# Designing a nanobody against KaiB

Our target is the circadian clock protein KaiB from Persicimonas caeni. The site we are looking at is a strand and its neighbouring helix, where hydrophobic side chains lie among charged, mostly acidic ones.

Here is the target: MSVNVNSASDVSTSSKNLHVAGDTPAGTRPMNKPSDQTLQLRLYVAPNSRASTLARRNLETALDILQPHEADVEVVDVTEHPRRAARDGALVTPLLVRVQPEPRRKVGGTLEDQKSLLAVLSGLS

And here is our starting binder, a nanobody of 115 residues: QVQLQESGGGLVQAGGSLRLSCAASGSVVRIATLTWYRQAPGKQREWVATMKRDGRTFYASSVEGRFTLSRDNAKNTVYLQMNSLKPEDTAVYYCNLKVKRFQYWGQGTQVTVSS

A model of the two together, with the target as the first chain:
């Protein structure tokens, strides 16, 4: 089995300015049309944070409602990846970043407004 | 929240061995897909090995036969046994854990193989 190692997604995320990199690794094969049905998200969190725990749970609930064909959430601890967090403006956590579909969107806080969250996740806002 | 801590990196002479560990907070290793990646300076991050939830393992051709994944569900830890190390194995090694749609990354551990 061959896996298309991301051409730079994790490298780009942790040191994006150093490589012409893409996103996190695909599964076991290259994607032909990733943007058609792909939802790529980052959730910046702080350790031992009730707000971060609520945001993750609210995001999980919204994704269960939406049932996207292909969705990936990268959870990023800002204390372990401070430069990456700063690059995405995650100075206050939690912060959800919709990386795909374009354009990028950012939603701060515990993500308790489910209607607004679903709109962002479905590309309507 | 899942936090990952890699350990076991270091300096080793060619032909030597190291065992990397990726310890996760919480009891998630049993239900996760676990992947090791590595990145050498100036190069793109490359896939090394994956363990699926059901225990099946897959390896990049460059490491197959030399590297072995294993896990200890009681310790919530995944191991990468690296044997017959070569200078081209020098890199920062990253542990990635994915549960359903959520993935988590460790900070990485440096492996340096001197000739």
């Amino acid at each position: 089995m061959s896996v298309n190692v991301n051409s730079a997604s994790d490298v780009s995320t942790s040191s994006k300015n150093l490589h012409v990199a893409g996103d996190t690794p695909a599964g076991t094969r290259p994607m032909n049309k990733p943007s058609d049905q792909t939802l790529q998200l980052r959730l910046y969190v702080a350790p031992n944070s009730r707000a971060s725990t609520l945001a993750r749970r609210n995001l999980e609930t919204a994704l269960d409602i939406l049932q996207p064909h292909e969705a990936d959430v990268e959870v990023v601890d800002v204390t372990e990846h401070p430069r990456r967090a700063a690059r995405d403006g995650a100075l206050v956590t939690p912060l959800l970043v919709r990386v795909q579909p374009e354009p990028r969107r950012k939603v701060g806080g515990t993500l308790e407004d489910q209607k607004s969250l679903l709109a962002v996740l479905s590309g309507l806002s | 929240q899942v936090q990952l801590q890699e350990s076991g990196g270091g300096l080793v002479q060619a032909g030597g061995s190291l065992r990397l560990s990726c310890a996760a907070s919480g009891s998630v290793v049993r239900i996760a897909t676990l992947t090791w990646y590595r990145q050498a300076p100036g190069k793109q991050r490359e896939w090394v090995a994956t363990m699926k939830r059901d225990g099946r393992t897959f390896y990049a051709s460059s490491v197959e036969g030399r590297f072995t994944l294993s896990r200890d569900n009681a310790k919530n830890t995944v191991y990468l046994q690296m044997n017959s190390l070569k200078p081209e194995d020098t890199a920062v090694y990253y542990c990635n854990l994915k549960v359903k749609r959520f993935q988590y990354w460790g900070q990485g551990t440096q492996v340096t193989v001197s000739s």

Nothing here is measured; every structure and outcome is a prediction. Residues are numbered sequentially along each chain, with no antibody numbering scheme.

At the start, the binder's CDR3 loop runs along the target strand, with Arg101 and Gln103 pairing backbone to backbone with it. Between them, binder Phe102 nestles against target Arg56, Leu59, Glu60, Val73 and Val75. We make each mutant from the baseline, the best design so far, and compare the two.

Mutant 1. K100H/R101S/F102Y in the binder is expected to lower affinity for the target. In the baseline, Lys100 forms salt bridges with target Glu60 and Asp64, and Arg101 lies against target Leu63, Pro68 and Ala71. The mutant cannot be placed reliably. Losing positive charge beside an acidic helix may matter, but we cannot separate the three substitutions.

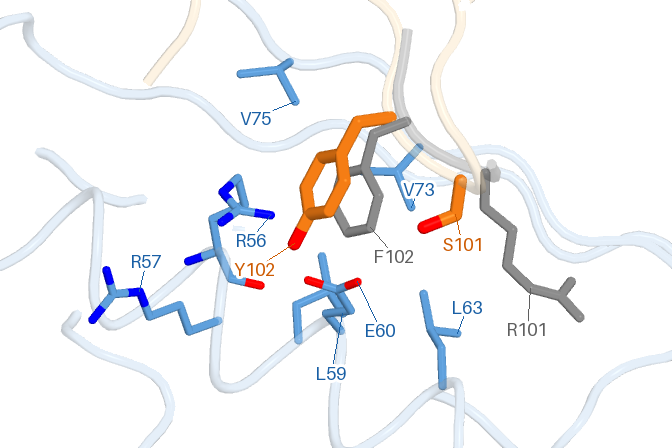
F102Y and R101S are overlaid on the earlier pose, with old side chains gray, new ones orange, and target residues, including Arg56, Glu60 and Leu63, blue. Each close-up shows one of several predicted models, with close polar atoms joined by dashes; the text goes by what most predictions agree on, which may be fewer bonds.

Mutant 2. The Q103Y change is predicted to be neutral for binding. Tyrosine trades glutamine's hydrogen bond to target Asp72 for broader packing along the strand, while a few contacts elsewhere slip. Backbone pairing with target Val73 and Val75 survives, which may explain the tolerance. We keep the baseline.

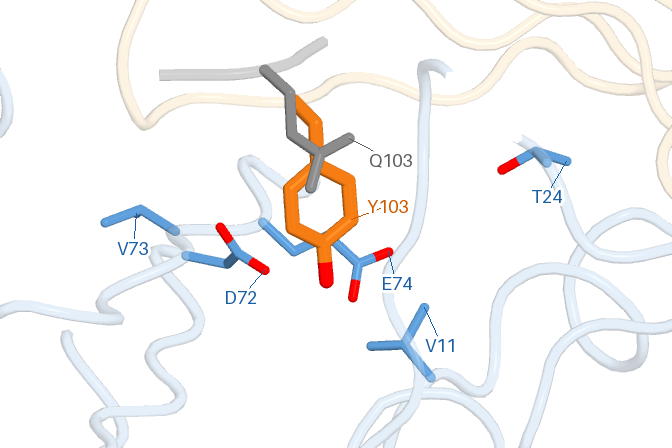
Q103Y is shown beside target Asp72, Val73 and Glu74.

Mutant 3. Y104F leaves us with a weaker predicted binder. Tyr104, at the end of CDR3, rests on target Val75, and with phenylalanine the pose becomes uncertain. The missing hydroxyl has no hydrogen bond to the target in the baseline, so the contacts don't explain this loss.

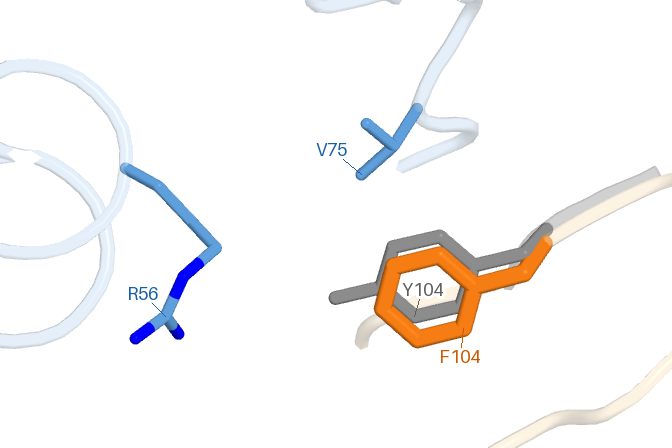
Y104F is overlaid on the earlier pose near target Arg56 and Val75.

Mutant 4. The predicted outcome of R101I is a loss of binding to the target. Arginine reaches the backbone of target Pro68 with a hydrogen bond, while the isoleucine mutant finds no dependable pose. A short, branched side chain may be a poor stand-in in this arrangement.

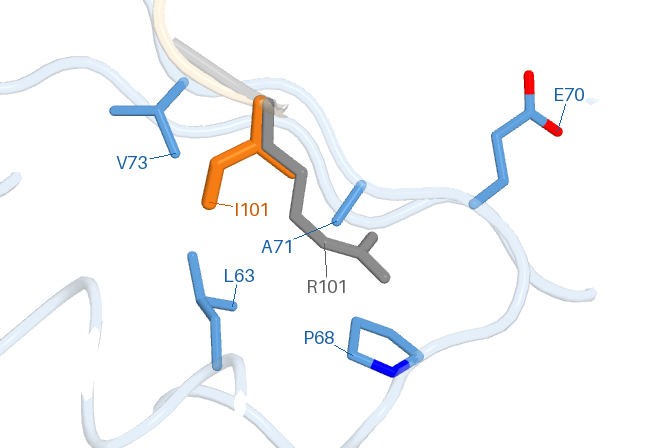
R101I is overlaid on the earlier pose near target Leu63, Pro68 and Ala71.

Mutant 5. Y104T in the binder is expected to lower affinity. We lose the ring that covers target Val75, and no clear pose emerges. Threonine has a hydroxyl and phenylalanine has a ring, so apparently neither feature alone replaces tyrosine.

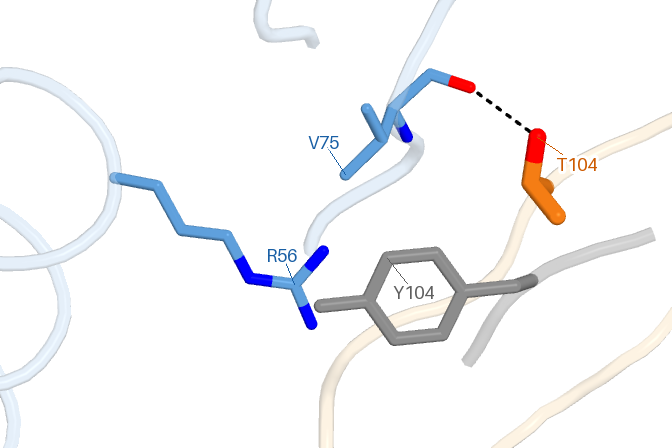
Y104T appears with target Arg56 and Val75.

Mutant 6. The R101T change is modelled as neutral for binding. The binder, however, adopts a different pose, where Thr101 keeps none of arginine's contacts and makes no lasting new ones. The tie therefore says little about fit at the original site, and our baseline stands.

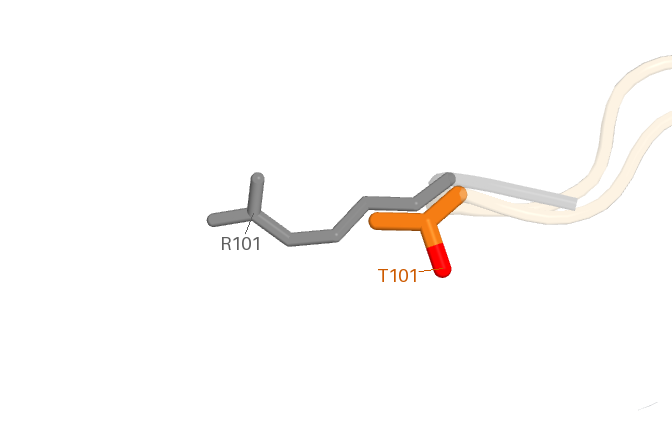
R101T is shown with the old binder overlaid on the new pose and no target residue nearby.

Mutant 7. R101Y leaves the nanobody a far stronger binder in the prediction. Like arginine, tyrosine touches target Leu63 and Ala71 and pairs with the Val73 backbone. It gives up target Pro68 and engages the helix, lying against Glu60 and hydrogen bonding to Asp64 and the Leu63 backbone. As the pose shifts, binder Lys100 also settles against target Glu60, while binder Gln1 and Trp105 lose hydrogen bonds. The ring and its polar tip seem well suited to this partly greasy, partly acidic patch. This becomes our baseline.

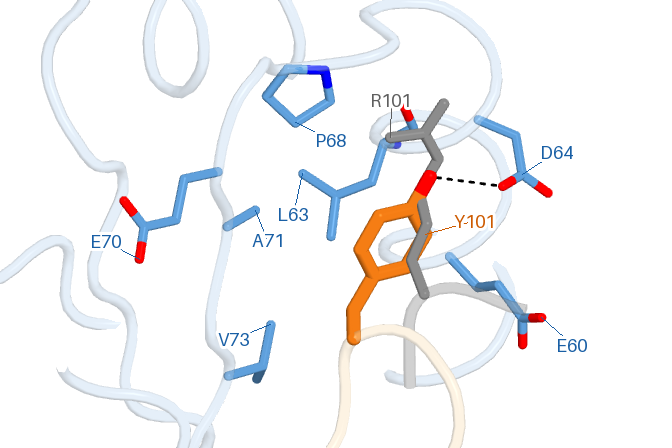
R101Y is shown among target Glu60, Leu63, Asp64, Pro68 and Val73.

Mutant 8. The computed outcome of Y101L is a large loss of binding. Leucine's side chain cannot reproduce tyrosine's hydrogen bonds to the target helix, and the mutant has no trustworthy pose. Hydrophobic character alone seems insufficient.

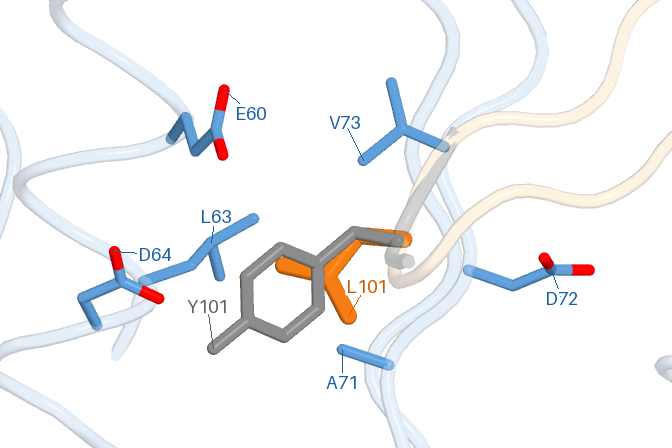
Y101L is overlaid on the earlier pose near target Glu60, Leu63 and Asp64.

Mutant 9. Y101F in the binder is expected to lower affinity sharply. Phenylalanine still touches target Leu63 and Ala71 and pairs with Val73, but the hydrogen bonds to the helix and the packing against Glu60 disappear. We have removed only a hydroxyl, so that group probably accounts for much of tyrosine's advantage.

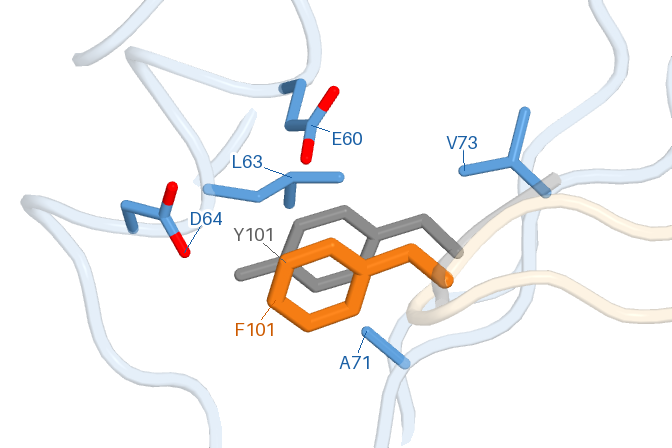
Y101F appears beside target Glu60, Leu63, Asp64 and Ala71.

Mutant 10. The F58K change is predicted to help binding. Phe58, in CDR2, only grazes target Ser12 and Thr13, and the lysine holds no persistent contact. The pose shifts, but the contacts leave the gain unexplained. We carry Lys58 into the baseline.

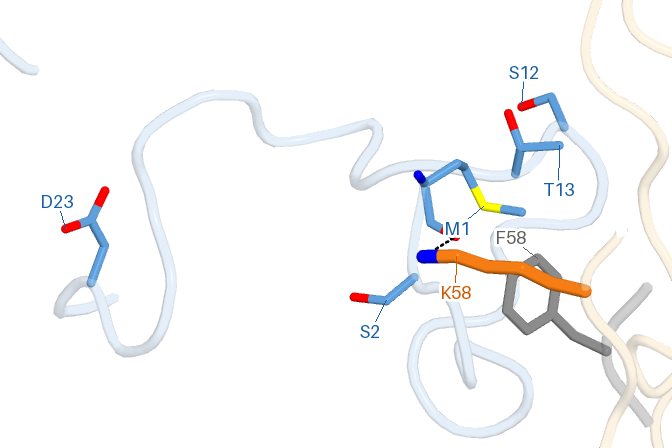
F58K is shown with target Ser12, Thr13 and Asp23.

Mutant 11. F102Y leaves us with a much weaker predicted binder. The ring keeps phenylalanine's packing partners, and the residue even adds hydrogen bonds to the backbone of target Arg56 and Glu60. Perhaps fitting a hydroxyl into this largely hydrophobic pocket costs more than those bonds repay.

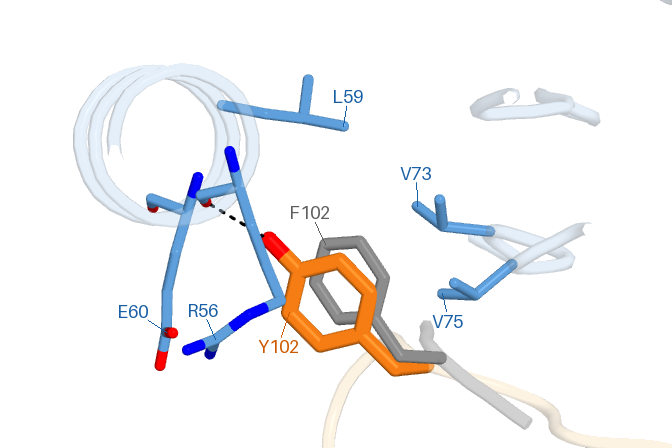
F102Y is shown among target Arg56, Leu59, Glu60, Val73 and Val75.

Mutant 12. The expected outcome of F102W is a large loss of binding. Tryptophan retains the old neighbours, reaches target Leu43 and hydrogen bonds to Glu60, while binder Tyr104 gains a bond to target Arg56. So more contacts need not mean a better fit; the larger ring may push the binder into a poorer position.

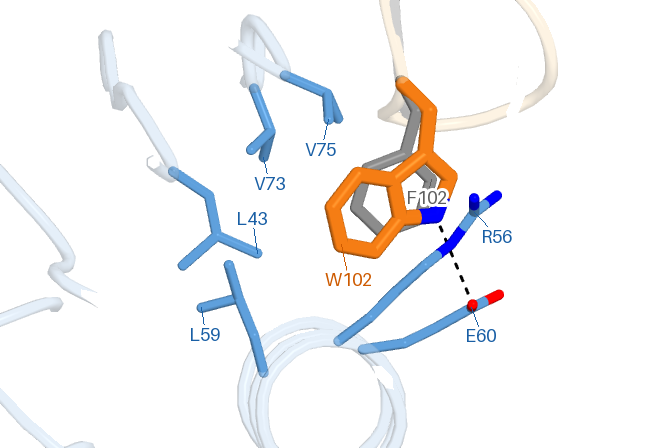
F102W appears near target Leu43, Arg56 and Glu60, with the old binder overlaid on the new pose.

Mutant 13. V28T/Q103Y/Y104W in the binder is expected to raise affinity. Position 28, in CDR1, has no stable contact before or after. Tyr103 loses the hydrogen bond to target Asp72 but keeps the backbone pairing and adds packing against target Thr13 and Val73. Trp104 covers target Val75 and now Arg56, although binder Gln1 and Gln3 lose contacts. Since Q103Y alone is neutral on an earlier baseline, tryptophan's broad ring is a tempting explanation, but no mutant isolates it. All three substitutions join the baseline.

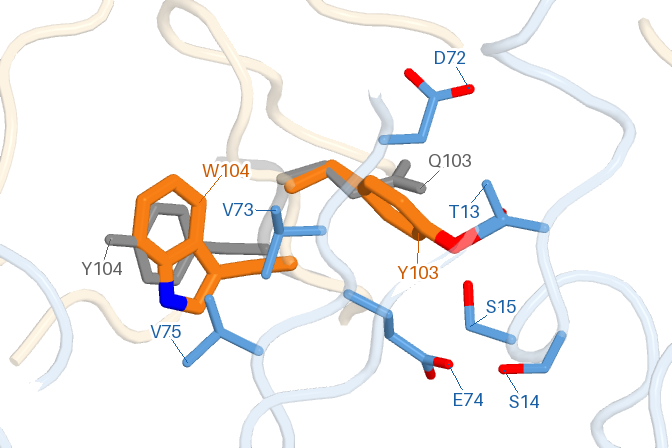
Q103Y and Y104W are shown with target Thr13, Asp72, Val73, Glu74 and Val75.

Mutant 14. The V29I change is computed to be neutral for binding. Neither side chain at this CDR1 position holds on to the target, which probably explains why the extra carbon matters so little. We keep valine.

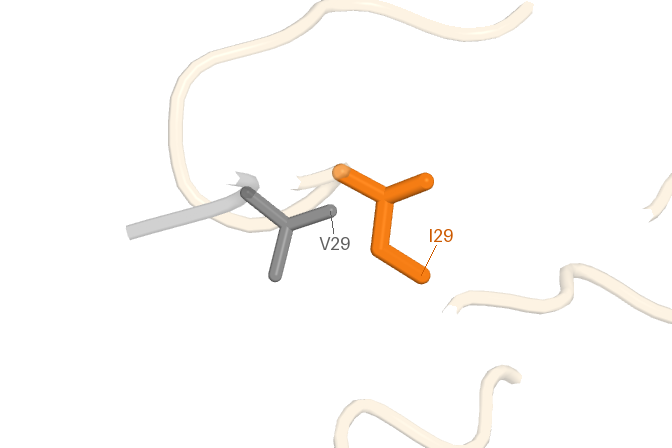
V29I is shown with no target residue close enough to draw.

Mutant 15. Y101W/F102L/Y103P leaves the nanobody a far weaker binder in the prediction. We have replaced the core of CDR3, which grips both helix and strand, and no convincing pose remains. Proline lacks the amide hydrogen used in strand pairing, though any of these substitutions could contribute.

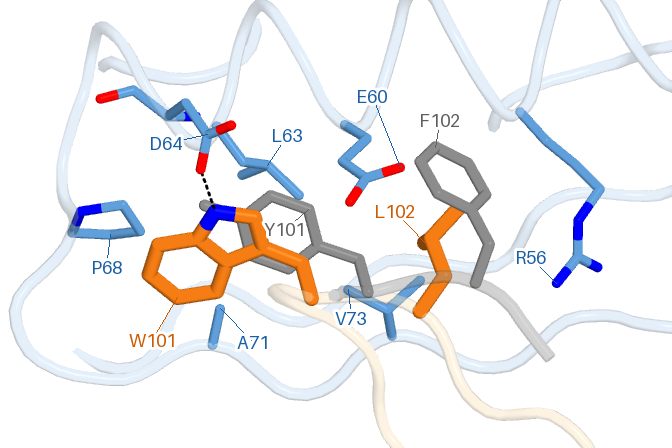
Y101W and F102L appear with target Arg56, Glu60, Leu63, Asp64 and Val73.

Mutant 16. The predicted outcome of I31T is no real change in binding. This CDR1 residue makes no sustained target contact in either form, so its polarity seems unimportant here. The baseline keeps isoleucine.

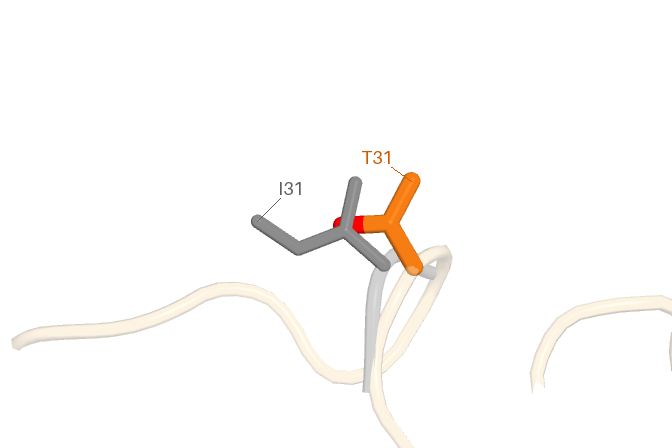
I31T is shown with the old binder overlaid on the new pose and no target residue nearby.

Mutant 17. F102D in the binder is expected to lower affinity greatly. The ring that rests on target Leu59, Val73 and Val75 is gone, and the pose is unresolved. Aspartate would probably underfill the pocket and bring a negative charge close to target Glu60.

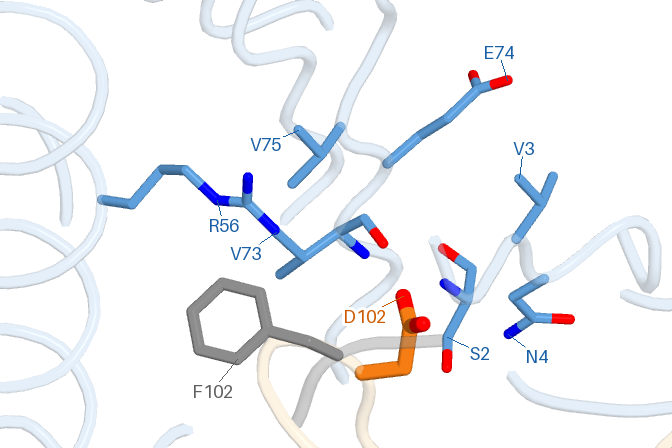
F102D is shown with target Arg56, Val73, Glu74 and Val75.

Our best design, then, is mutant 13. It carries V28T/F58K/R101Y/Q103Y/Y104W, has a confidently modelled interface, and is predicted to bind far better than the start.

Here is its sequence: QVQLQESGGGLVQAGGSLRLSCAASGSTVRIATLTWYRQAPGKQREWVATMKRDGRTKYASSVEGRFTLSRDNAKNTVYLQMNSLKPEDTAVYYCNLKVKYFYWWGQGTQVTVSS

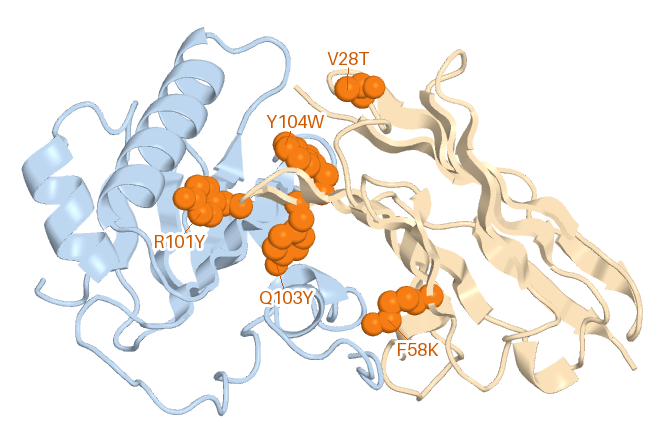
The whole final complex has the target in pale blue and the binder in pale orange, with side chains that differ from the start as orange spheres.

So what does this target want from a binder? The predictions favor a CDR3 that pairs its backbone with target Val73 and Val75 and lays aromatic side chains across the strand and helix. At binder position 101 they favor tyrosine, which can hydrogen bond to target Asp64 and the Leu63 backbone. At 102 they favor phenylalanine, with no added hydroxyl or bulk. Position 103 accepts glutamine or tyrosine, and 104 does well with tyrosine or, in the combination tested, tryptophan.

Around that core, binder Lys98 meets target Asp72, and binder Lys100 meets target Glu60 and Asp64, though neither lysine is tested alone. Binder Lys58 is favored for reasons we cannot see, and the single CDR1 substitutions make little difference. The predictions advise against giving up the binder's tyrosine at 101, putting a larger or more polar side chain at 102, using phenylalanine or threonine at 104 and, more tentatively, interrupting the paired backbone with proline.